# Reading the interface between a nanobody and a bacterial methylase

The starting design is a 115-residue nanobody (VHH) modelled against a bacterial S-methylmethionine-dependent homocysteine/selenocysteine methylase. It sits on a surface made mostly of loops, which it meets with all three of its binding loops, the CDRs.

Target sequence: MPALMYAGIVGPRGDAYETNHTITAEEAEEYHGEQLATLARAQVDLVEAMTFNSVPEVIGLSRAAARAGLPLSVSFTLDNSMSRLVSGPTLKDAIETVDGQTGDDRPAFYGINCSHPLEFMPAIEPGAWFERVRCLRPNAAMMDKISLCTLGHLEMGDPAGLGELMGGLARQYPHIDMWGGCCGTWETHLDEIARNVRQASAVDA

Starting binder sequence: EVQLVESGGGLVQTGDSLRLSCAASGSISNIIAMAWFRQAPGKQRELVARVMDNGRTFYADFAKVRFTISRDTAKQTVYLQMSSLRPEDTAVYYCAVLSGMRTYWGQGTQVTVSS

Modelled complex:
């Protein structure tokens, strides 16, 4: 019996790697609402909001998704050097603020995408807020910008290392159950992630 | 493997009520939402209602007045109370459970509403 899922992907208004300091929750609700209505008519199972960095935008998006009757996940991307959203908040503060201001309209769960594990692991701390993070889709690239410039072909040089880091996270945080890849990941990276995560889940089960 | 089992379908008269049930055969972790869909012959499958893990519900326009979705979290069971049934409600009704990145589907239960 196949378990099929049809997901709709949405991104932030404007450049995903630059914060939109001017978008309000109300503007975001209106902006994303049309797109979400289209996805609802297409009968997607889940909306995956990827590479967000603005708390007001996520609040508005969450309200729009609730109005459309669509389950929503929201993945934040983090600043490489500060392990925070580019807009300033920590991951913890962002999640708690969205949940607190949206109440029953809150996203079904959160994720982290387009950051390397070495970049986002410092943002992790125990707590009820981190149980809301269920999805990790890392970049293949390392956090060190000088190393990134000199390792322009890192895609092939570190799939096993990425897999090992993700396996470690799977062992440490068994509540995380959705795994993938983001910028720079290839089939080899995804295979290593899947292998290490399955091994971690089998041990912890 | 987890299977979803629907029950409660059957042949009824216009104006009757039915209660559909759907239970999982094993444990499903991290349930995000449970839902009912229906498909009439020759038509596309359509959402009837969805209930989120936090209890919030959503209904298709045709279902808002006459149908109620509910769940028993402890039993991993979702219900659809259908009232004032009409011949156009005739369809196979499917339950669905969204968990993580996968959706589980039941095999369906036939509801037939005669004039």
């Amino acid at each position: 019996m196949p378990a099929l899922m049809y997901a709709g992907i949405v991104g932030p208004r404007g450049d995903a790697y630059e914060t939109n300091h001017t978008i309000t929750a109300e503007e975001a609700e209106e902006y994303h609402g049309e797109q979400l209505a289209t996805l609802a008519r297409a009968q997607v199972d889940l909306v995956e909001a990827m590479t967000f960095n603005s708390v007001p935008e996520v609040i508005g998006l969450s309200r729009a998704a609730a109005r459309a009757g669509l389950p929503l996940s929201v993945s934040f991307t983090l600043d490489n050097s500060m392990s925070r959203l580019v807009s300033g908040p920590t991951l913890k503060d962002a999640i708690e603020t969205v949940d607190g201001q949206t109440g029953d309209d809150r996203p079904a769960f959160y994720g982290i995408n387009c950051s390397h594990p070495l970049e986002f692991m410092p943002a992790i701390e125990p707590g009820a807020w981190f149980e809301r993070v269920r999805c990790l889709r890392p970049n293949a690239a390392m956090m060190d910008k000088i190393s990134l410039c000199t390792l322009g072909h890192l895609e092939m040089g570190d799939p096993a290392g990425l897999g090992e880091l993700m396996g470690g996270l799977a062992r440490q945080y068994p509540h995380i159950d959705m795994w993938g890849g983001c910028c720079g990941t290839w089939e080899t990276h995804l295979d290593e992630i899947a292998r290490n995560v399955r091994q971690a889940s089998a041990v912890d089960a | 493997e987890v299977q979803l089992v629907e029950s409660g379908g059957g042949l009824v008269q216009t104006g009757d009520s039915l209660r559909l049930s759907c239970a999982a055969s094993g444990s499903i972790s991290n349930i995000i939402a449970m839902a009912w869909f229906r498909q009439a012959p020759g038509k596309q499958r359509e959402l009837v209602a969805r209930v989120m893990d936090n209890g919030r519900t959503f209904y298709a326009d045709f279902a808002k007045v006459r149908f109620t979705i509910s769940r028993d979290t402890a039993k991993q069971t979702v219900y659809l109370q259908m009232s004032s049934l009409r011949p156009e409600d005739t369809a196979v009704y499917y339950c669905a459970v969204l968990s993580g990145m996968r959706t589980y589907w039941g095999q369906g239960t036939q509801v037939t509403v005669s004039s």

Residues are numbered sequentially along each chain, not by an antibody scheme. In the binder's CDR1, N30 lies against target R134 and D177, and I32 against target F109. In CDR2, binder R50, M52 and F58 cover the target stretch from A68 to P71, while binder N54 and R56 reach target D104 and D105. CDR3 lies along the target's N-terminus and also touches target D45, L46, P71 and M178. The binder's framework adds a hydrogen bond from the backbone of R45 to target Q43.

All structures and binding effects here are computed rather than measured, and may be mistaken. Each variant is made from, and compared with, the baseline, meaning the best design so far.

## M52F

What is the likely effect of M52F in CDR2?

Result: Likely a gain in binding. The methionine touches target P71, whereas the phenylalanine rests against both L70 and P71, and binder I32 picks up target A108. The broad ring probably covers this nonpolar patch more fully. M52F joins the baseline.

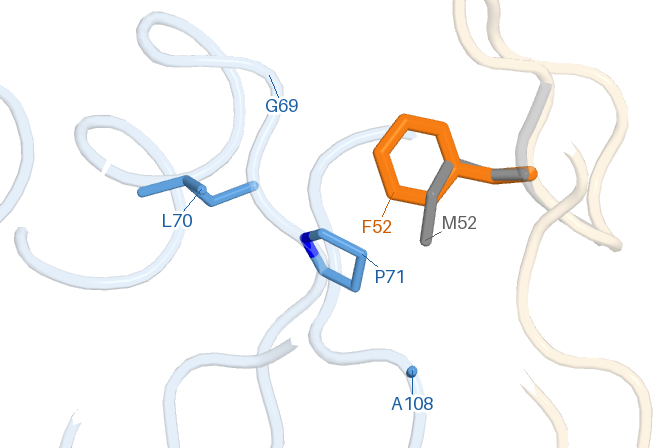
M52F beside target G69, L70, P71 and A108, with the old side chain in gray, the new one in orange and the target residues in blue. Each close-up shows one of several predicted models, with close polar atoms joined by dashes; the text counts only contacts that most of the models share.

## G100Q

Is G100Q in CDR3 likely to harm binding?

Result: No, it is likely neutral. The glycine only grazes target L46 and M178. Glutamine reaches target F109, R134 and M178 and hydrogen bonds to R134 and D177. Binder L98 also gains a contact, but N30 and M101 give some up, which may cancel the benefit. The baseline keeps its glycine.

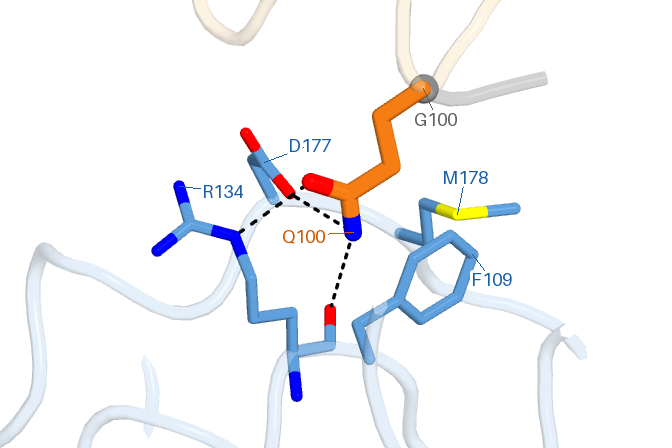
G100Q with target F109, R134, D177 and M178.

## T103K

Should we worry that T103K in CDR3 might wreck binding?

Result: No, it is predicted to enhance it. The threonine leans on target M5. Lysine instead lies against target D45 and forms a salt bridge with it, while its backbone hydrogen bonds to that of target A3. Binder L98 also gains target D45, and binder Y104 gains target P2. The pairing of opposite charges is a plausible source of the improvement. T103K is carried forward with M52F.

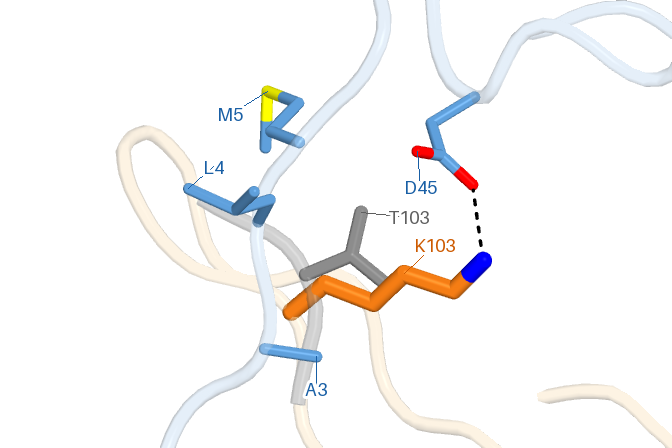
T103K with target A3, L4, M5 and D45.

## K103G

Is binding gained or reduced with K103G?

Result: Reduced, according to the prediction. Glycine, which has no side chain, only brushes target M5. The salt bridge to target D45 and the backbone bond to target A3 both disappear, and new contacts by binder L98 and M101 apparently fail to compensate. This supports the idea that the lysine anchors CDR3, and it stays.

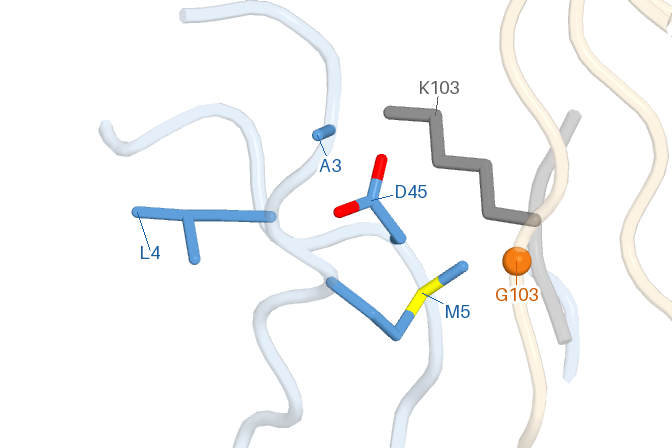
K103G with target A3, L4, M5 and D45.

## Y104F

A quick check on Y104F in CDR3: gain, loss or wash?

Result: A predicted wash. Either ring rests on target P2, so the tyrosine's hydroxyl group seems to contribute little. The baseline is unchanged.

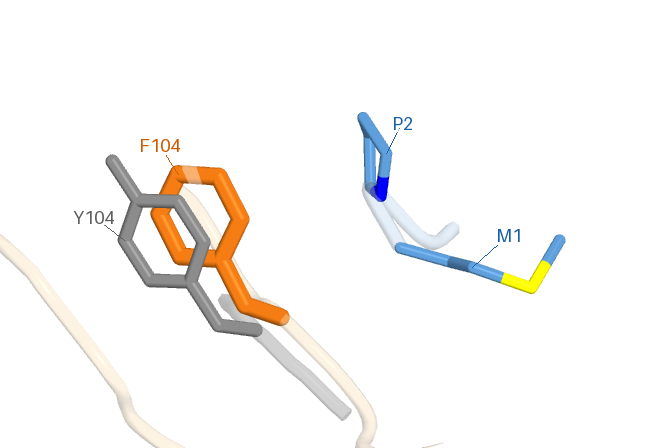
Y104F with target M1 and P2.

## N54K

What is N54K in CDR2 likely to do?

Result: Likely weaken binding. The asparagine hydrogen bonds to the backbone of target D104. Lysine gives up that bond and lies against target R106, placing positive charge beside positive charge. The missing bond and the repulsion probably both count against it, so lysine's usefulness appears to depend on its neighbors. Binder N54 stays.

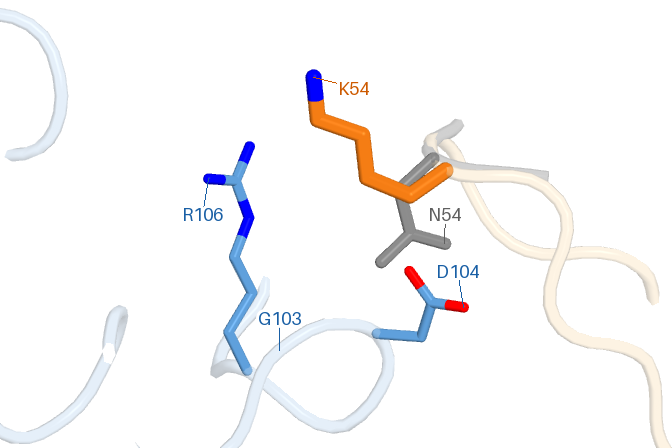
N54K with target G103, D104 and R106.

## R102V

Is R102V in CDR3 likely to be harmful to binding?

Result: No, it is likely neutral. The arginine touches target P2, while valine makes no lasting contact with the target. Other contacts shift in both directions, and the one with P2 looks dispensable. The change is not kept.

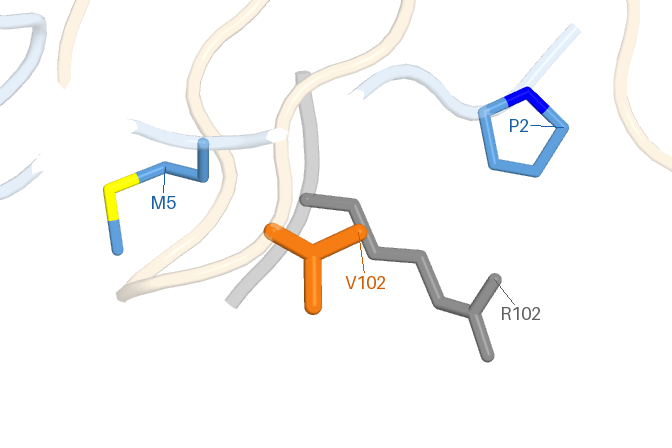
R102V with target P2 and M5.

## M101N

Is there reason to fear that M101N in CDR3 spoils binding?

Result: No, it is predicted to leave binding about where it is. The methionine sits against target M178, and the smaller, polar asparagine only skims target M5 and M178. That this costs so little suggests the methionine carries little of the interface. The baseline stays as it is.

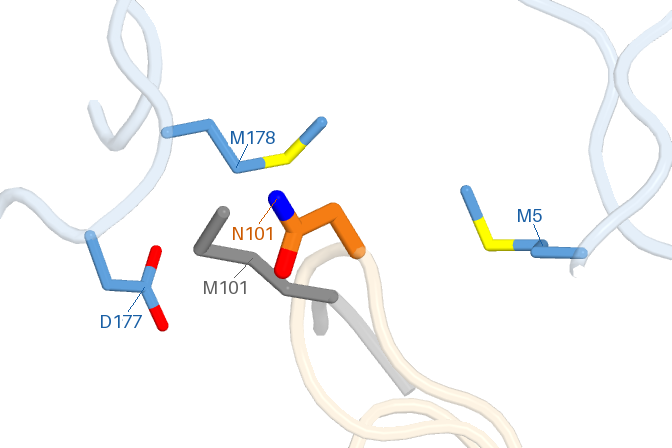
M101N with target M5, D177 and M178.

## R50I

Does binding rise or fall with R50I in CDR2?

Result: It is predicted to fall sharply. The arginine hydrogen bonds to the backbone of target G69 and lies against P71. With isoleucine, the binder cannot be placed reliably on the target, so there are no new contacts to read. A reasonable inference is that this short, nonpolar side chain lacks the necessary reach and hydrogen bond donors. Binder R50 stays.

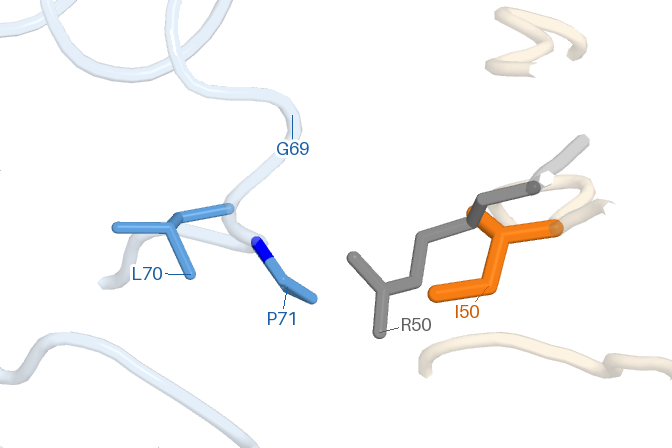
R50I with target G69, L70 and P71.

## R102P

Is R102P a gain, a loss or a wash?

Result: A predicted loss. Proline gives up the arginine's contact with target P2, but so does valine, with no clear penalty. The contacts therefore do not readily explain the result. Proline restricts the backbone and removes its amide hydrogen, which may disturb CDR3 next to binder K103. The change is dropped.

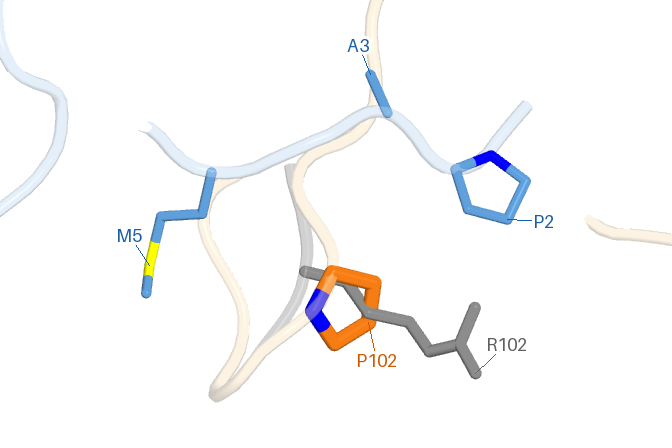
R102P with target P2, A3 and M5.

## R56M

What effect should we expect from R56M in CDR2?

Result: Likely a large loss in binding. The arginine lies against target A66, D104 and D105, hydrogen bonding to the backbone of D104 and forming a salt bridge with D105. Methionine retains only the contact with A66. It is long and flexible but uncharged, so the polar links to this acidic target loop seem to be what matters. Binder R56 stays.

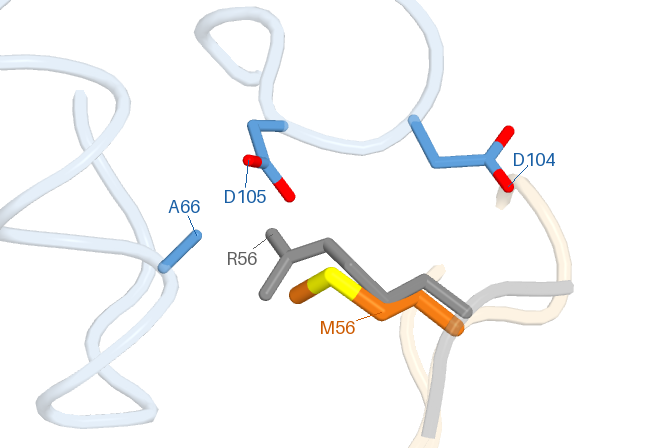
R56M with target A66, D104 and D105.

## R50F

Is R50F likely to hurt binding?

Result: Yes, likely a great deal. As with isoleucine, no trustworthy arrangement of the complex emerges. A ring could in principle cover target P71, but it cannot replace the arginine's hydrogen bond to target G69. The two variants together suggest that nonpolar bulk is not enough here, and the arginine is retained.

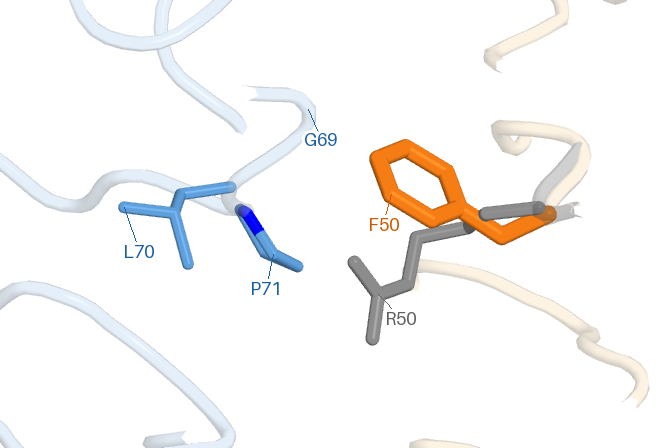
R50F, with the variant laid onto the earlier design's pose, beside target G69, L70 and P71.

## F58L

Should we be concerned that F58L in CDR2 might damage binding?

Result: Yes, binding is predicted to worsen greatly. The phenylalanine spans target A68 and G69, where a helix gives way to a loop, but leucine reaches only G69. Nearby, binder R56 trades its hydrogen bond to the backbone of target D104 for one to A66 and no longer rests against D105. The ring may both cover the helix end and help position that arginine. Binder F58 stays.

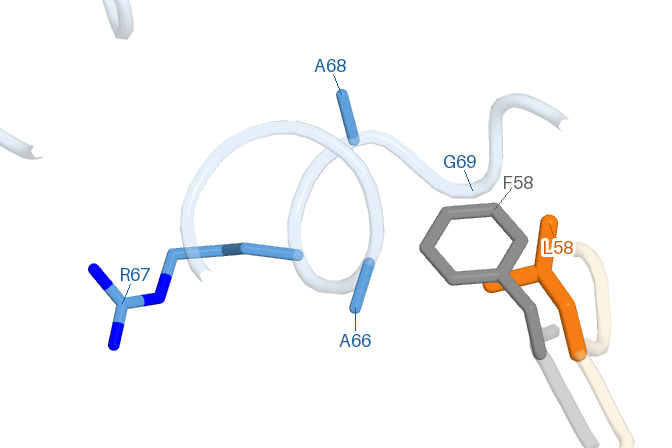
F58L with target A66, R67, A68 and G69.

## F58N

Is binding strengthened or weakened by F58N?

Result: Greatly weakened, in the prediction. Asparagine also keeps target G69 and loses A68, and binder R56 again stops resting against target D105. Since a polar and a nonpolar replacement fare alike, the ring's size and flat shape are probably what is missing. The baseline keeps the phenylalanine.

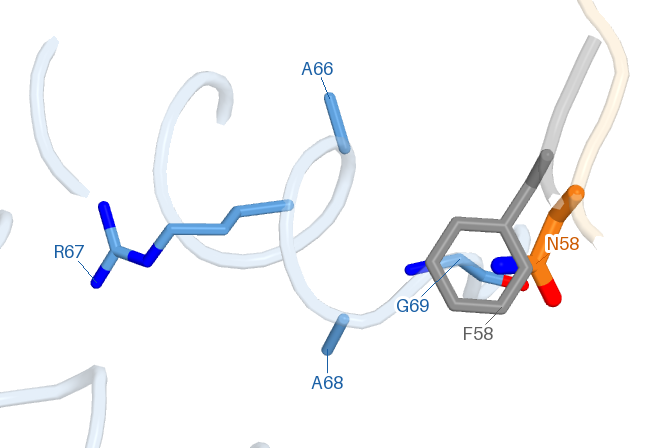
F58N with target A66, R67, A68 and G69.

## R102M

A quick check on R102M: better, worse or level?

Result: Predicted binding is about level. Methionine keeps the arginine's contact with target P2 and adds A3, amid mixed shifts elsewhere. Taken with valine, this suggests that side-chain contact with the target's N-terminus matters little at this position. The change is not adopted.

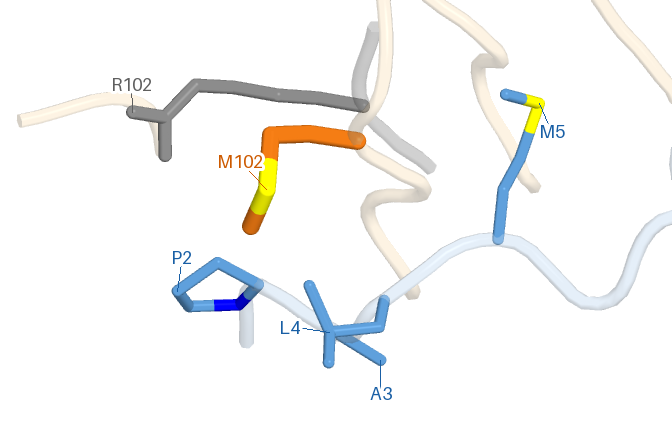
R102M with target P2, A3, L4 and M5.

## M101R

What is the likely effect of M101R?

Result: Likely no real change. Arginine keeps the methionine's contact with target M178, adds M5 and forms a salt bridge with target E48. It also comes close to the positive target R137, so attraction and repulsion may offset each other. The baseline keeps M101.

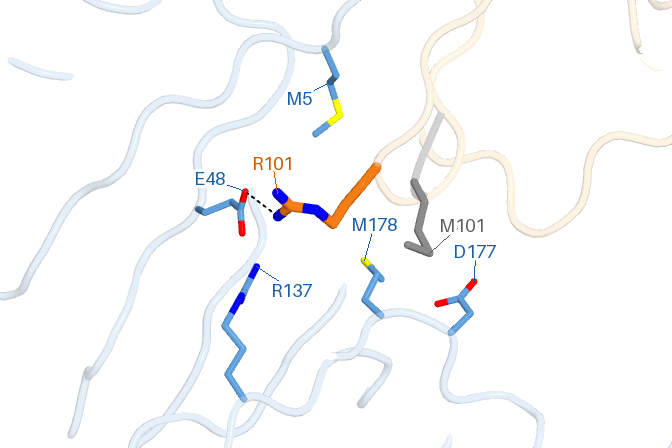
M101R with target M5, E48, R137, D177 and M178.

## G100R

Is G100R likely to be harmful to binding?

Result: No, it is likely beneficial. In this baseline the glycine scarcely meets target M5 and M178. Arginine extends along target F109, R134 and M178 and forms a salt bridge with D177. The predicted gain comes despite the like charge of target R134, the loss of binder N30's hydrogen bond to that residue, and binder Y104's departure from target P2.

Glutamine reaches the same residues without a clear gain, which points to the salt bridge as the difference, although the two variants start from different baselines. G100R is kept.

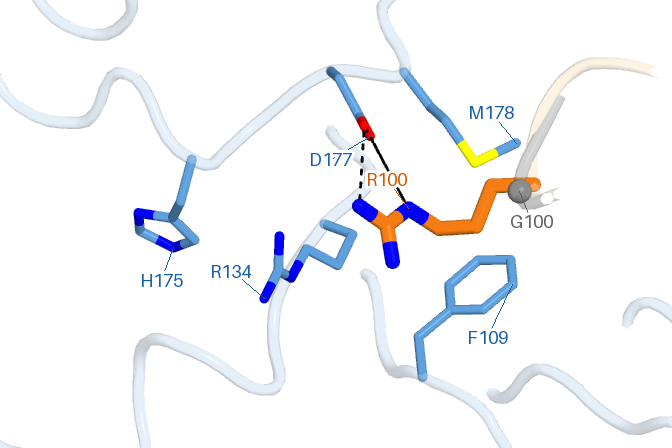
G100R with target F109, R134, H175, D177 and M178.

## M52F, G100R and T103K together

The best design overall carries these three changes. It is predicted to bind far better than the starting design, and its interface is modelled with confidence.

Final binder sequence: EVQLVESGGGLVQTGDSLRLSCAASGSISNIIAMAWFRQAPGKQRELVARVFDNGRTFYADFAKVRFTISRDTAKQTVYLQMSSLRPEDTAVYYCAVLSRMRKYWGQGTQVTVSS

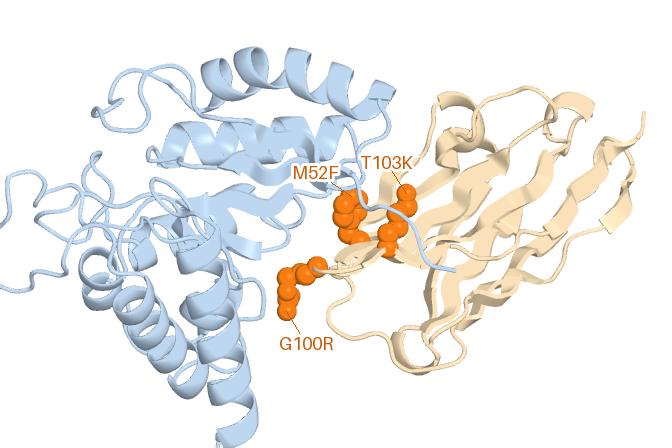
The whole final complex, with the target in pale blue, the binder in pale orange and the side chains changed by M52F, G100R and T103K as orange spheres.

## What this target wants from a binder

The predictions place much of the interface's weight on CDR2. They favor aromatic rings at binder positions 52 and 58, covering target A68 to P71, and arginines at 50 and 56, bonding to the backbone of target G69 and to the acidic D104 and D105 loop respectively. At binder position 54 they prefer asparagine, with its bond to the target backbone, over lysine.

In CDR3, the predictions favor long, positive side chains that reach an acidic partner: binder R100 for target D177, and binder K103 for target D45. Binder positions 101, 102 and 104 accept some substitutions without clear benefit, even when a new salt bridge forms at 101. Binder N30, I32, R45 and L98 also contact the target, but no variant tests them.

The changes to avoid, by these predictions, are nonpolar replacements for binder R50 or R56 and smaller side chains in place of F58, all of which cost heavily. Lysine at binder position 54, proline at 102 and glycine at 103 are also disfavored.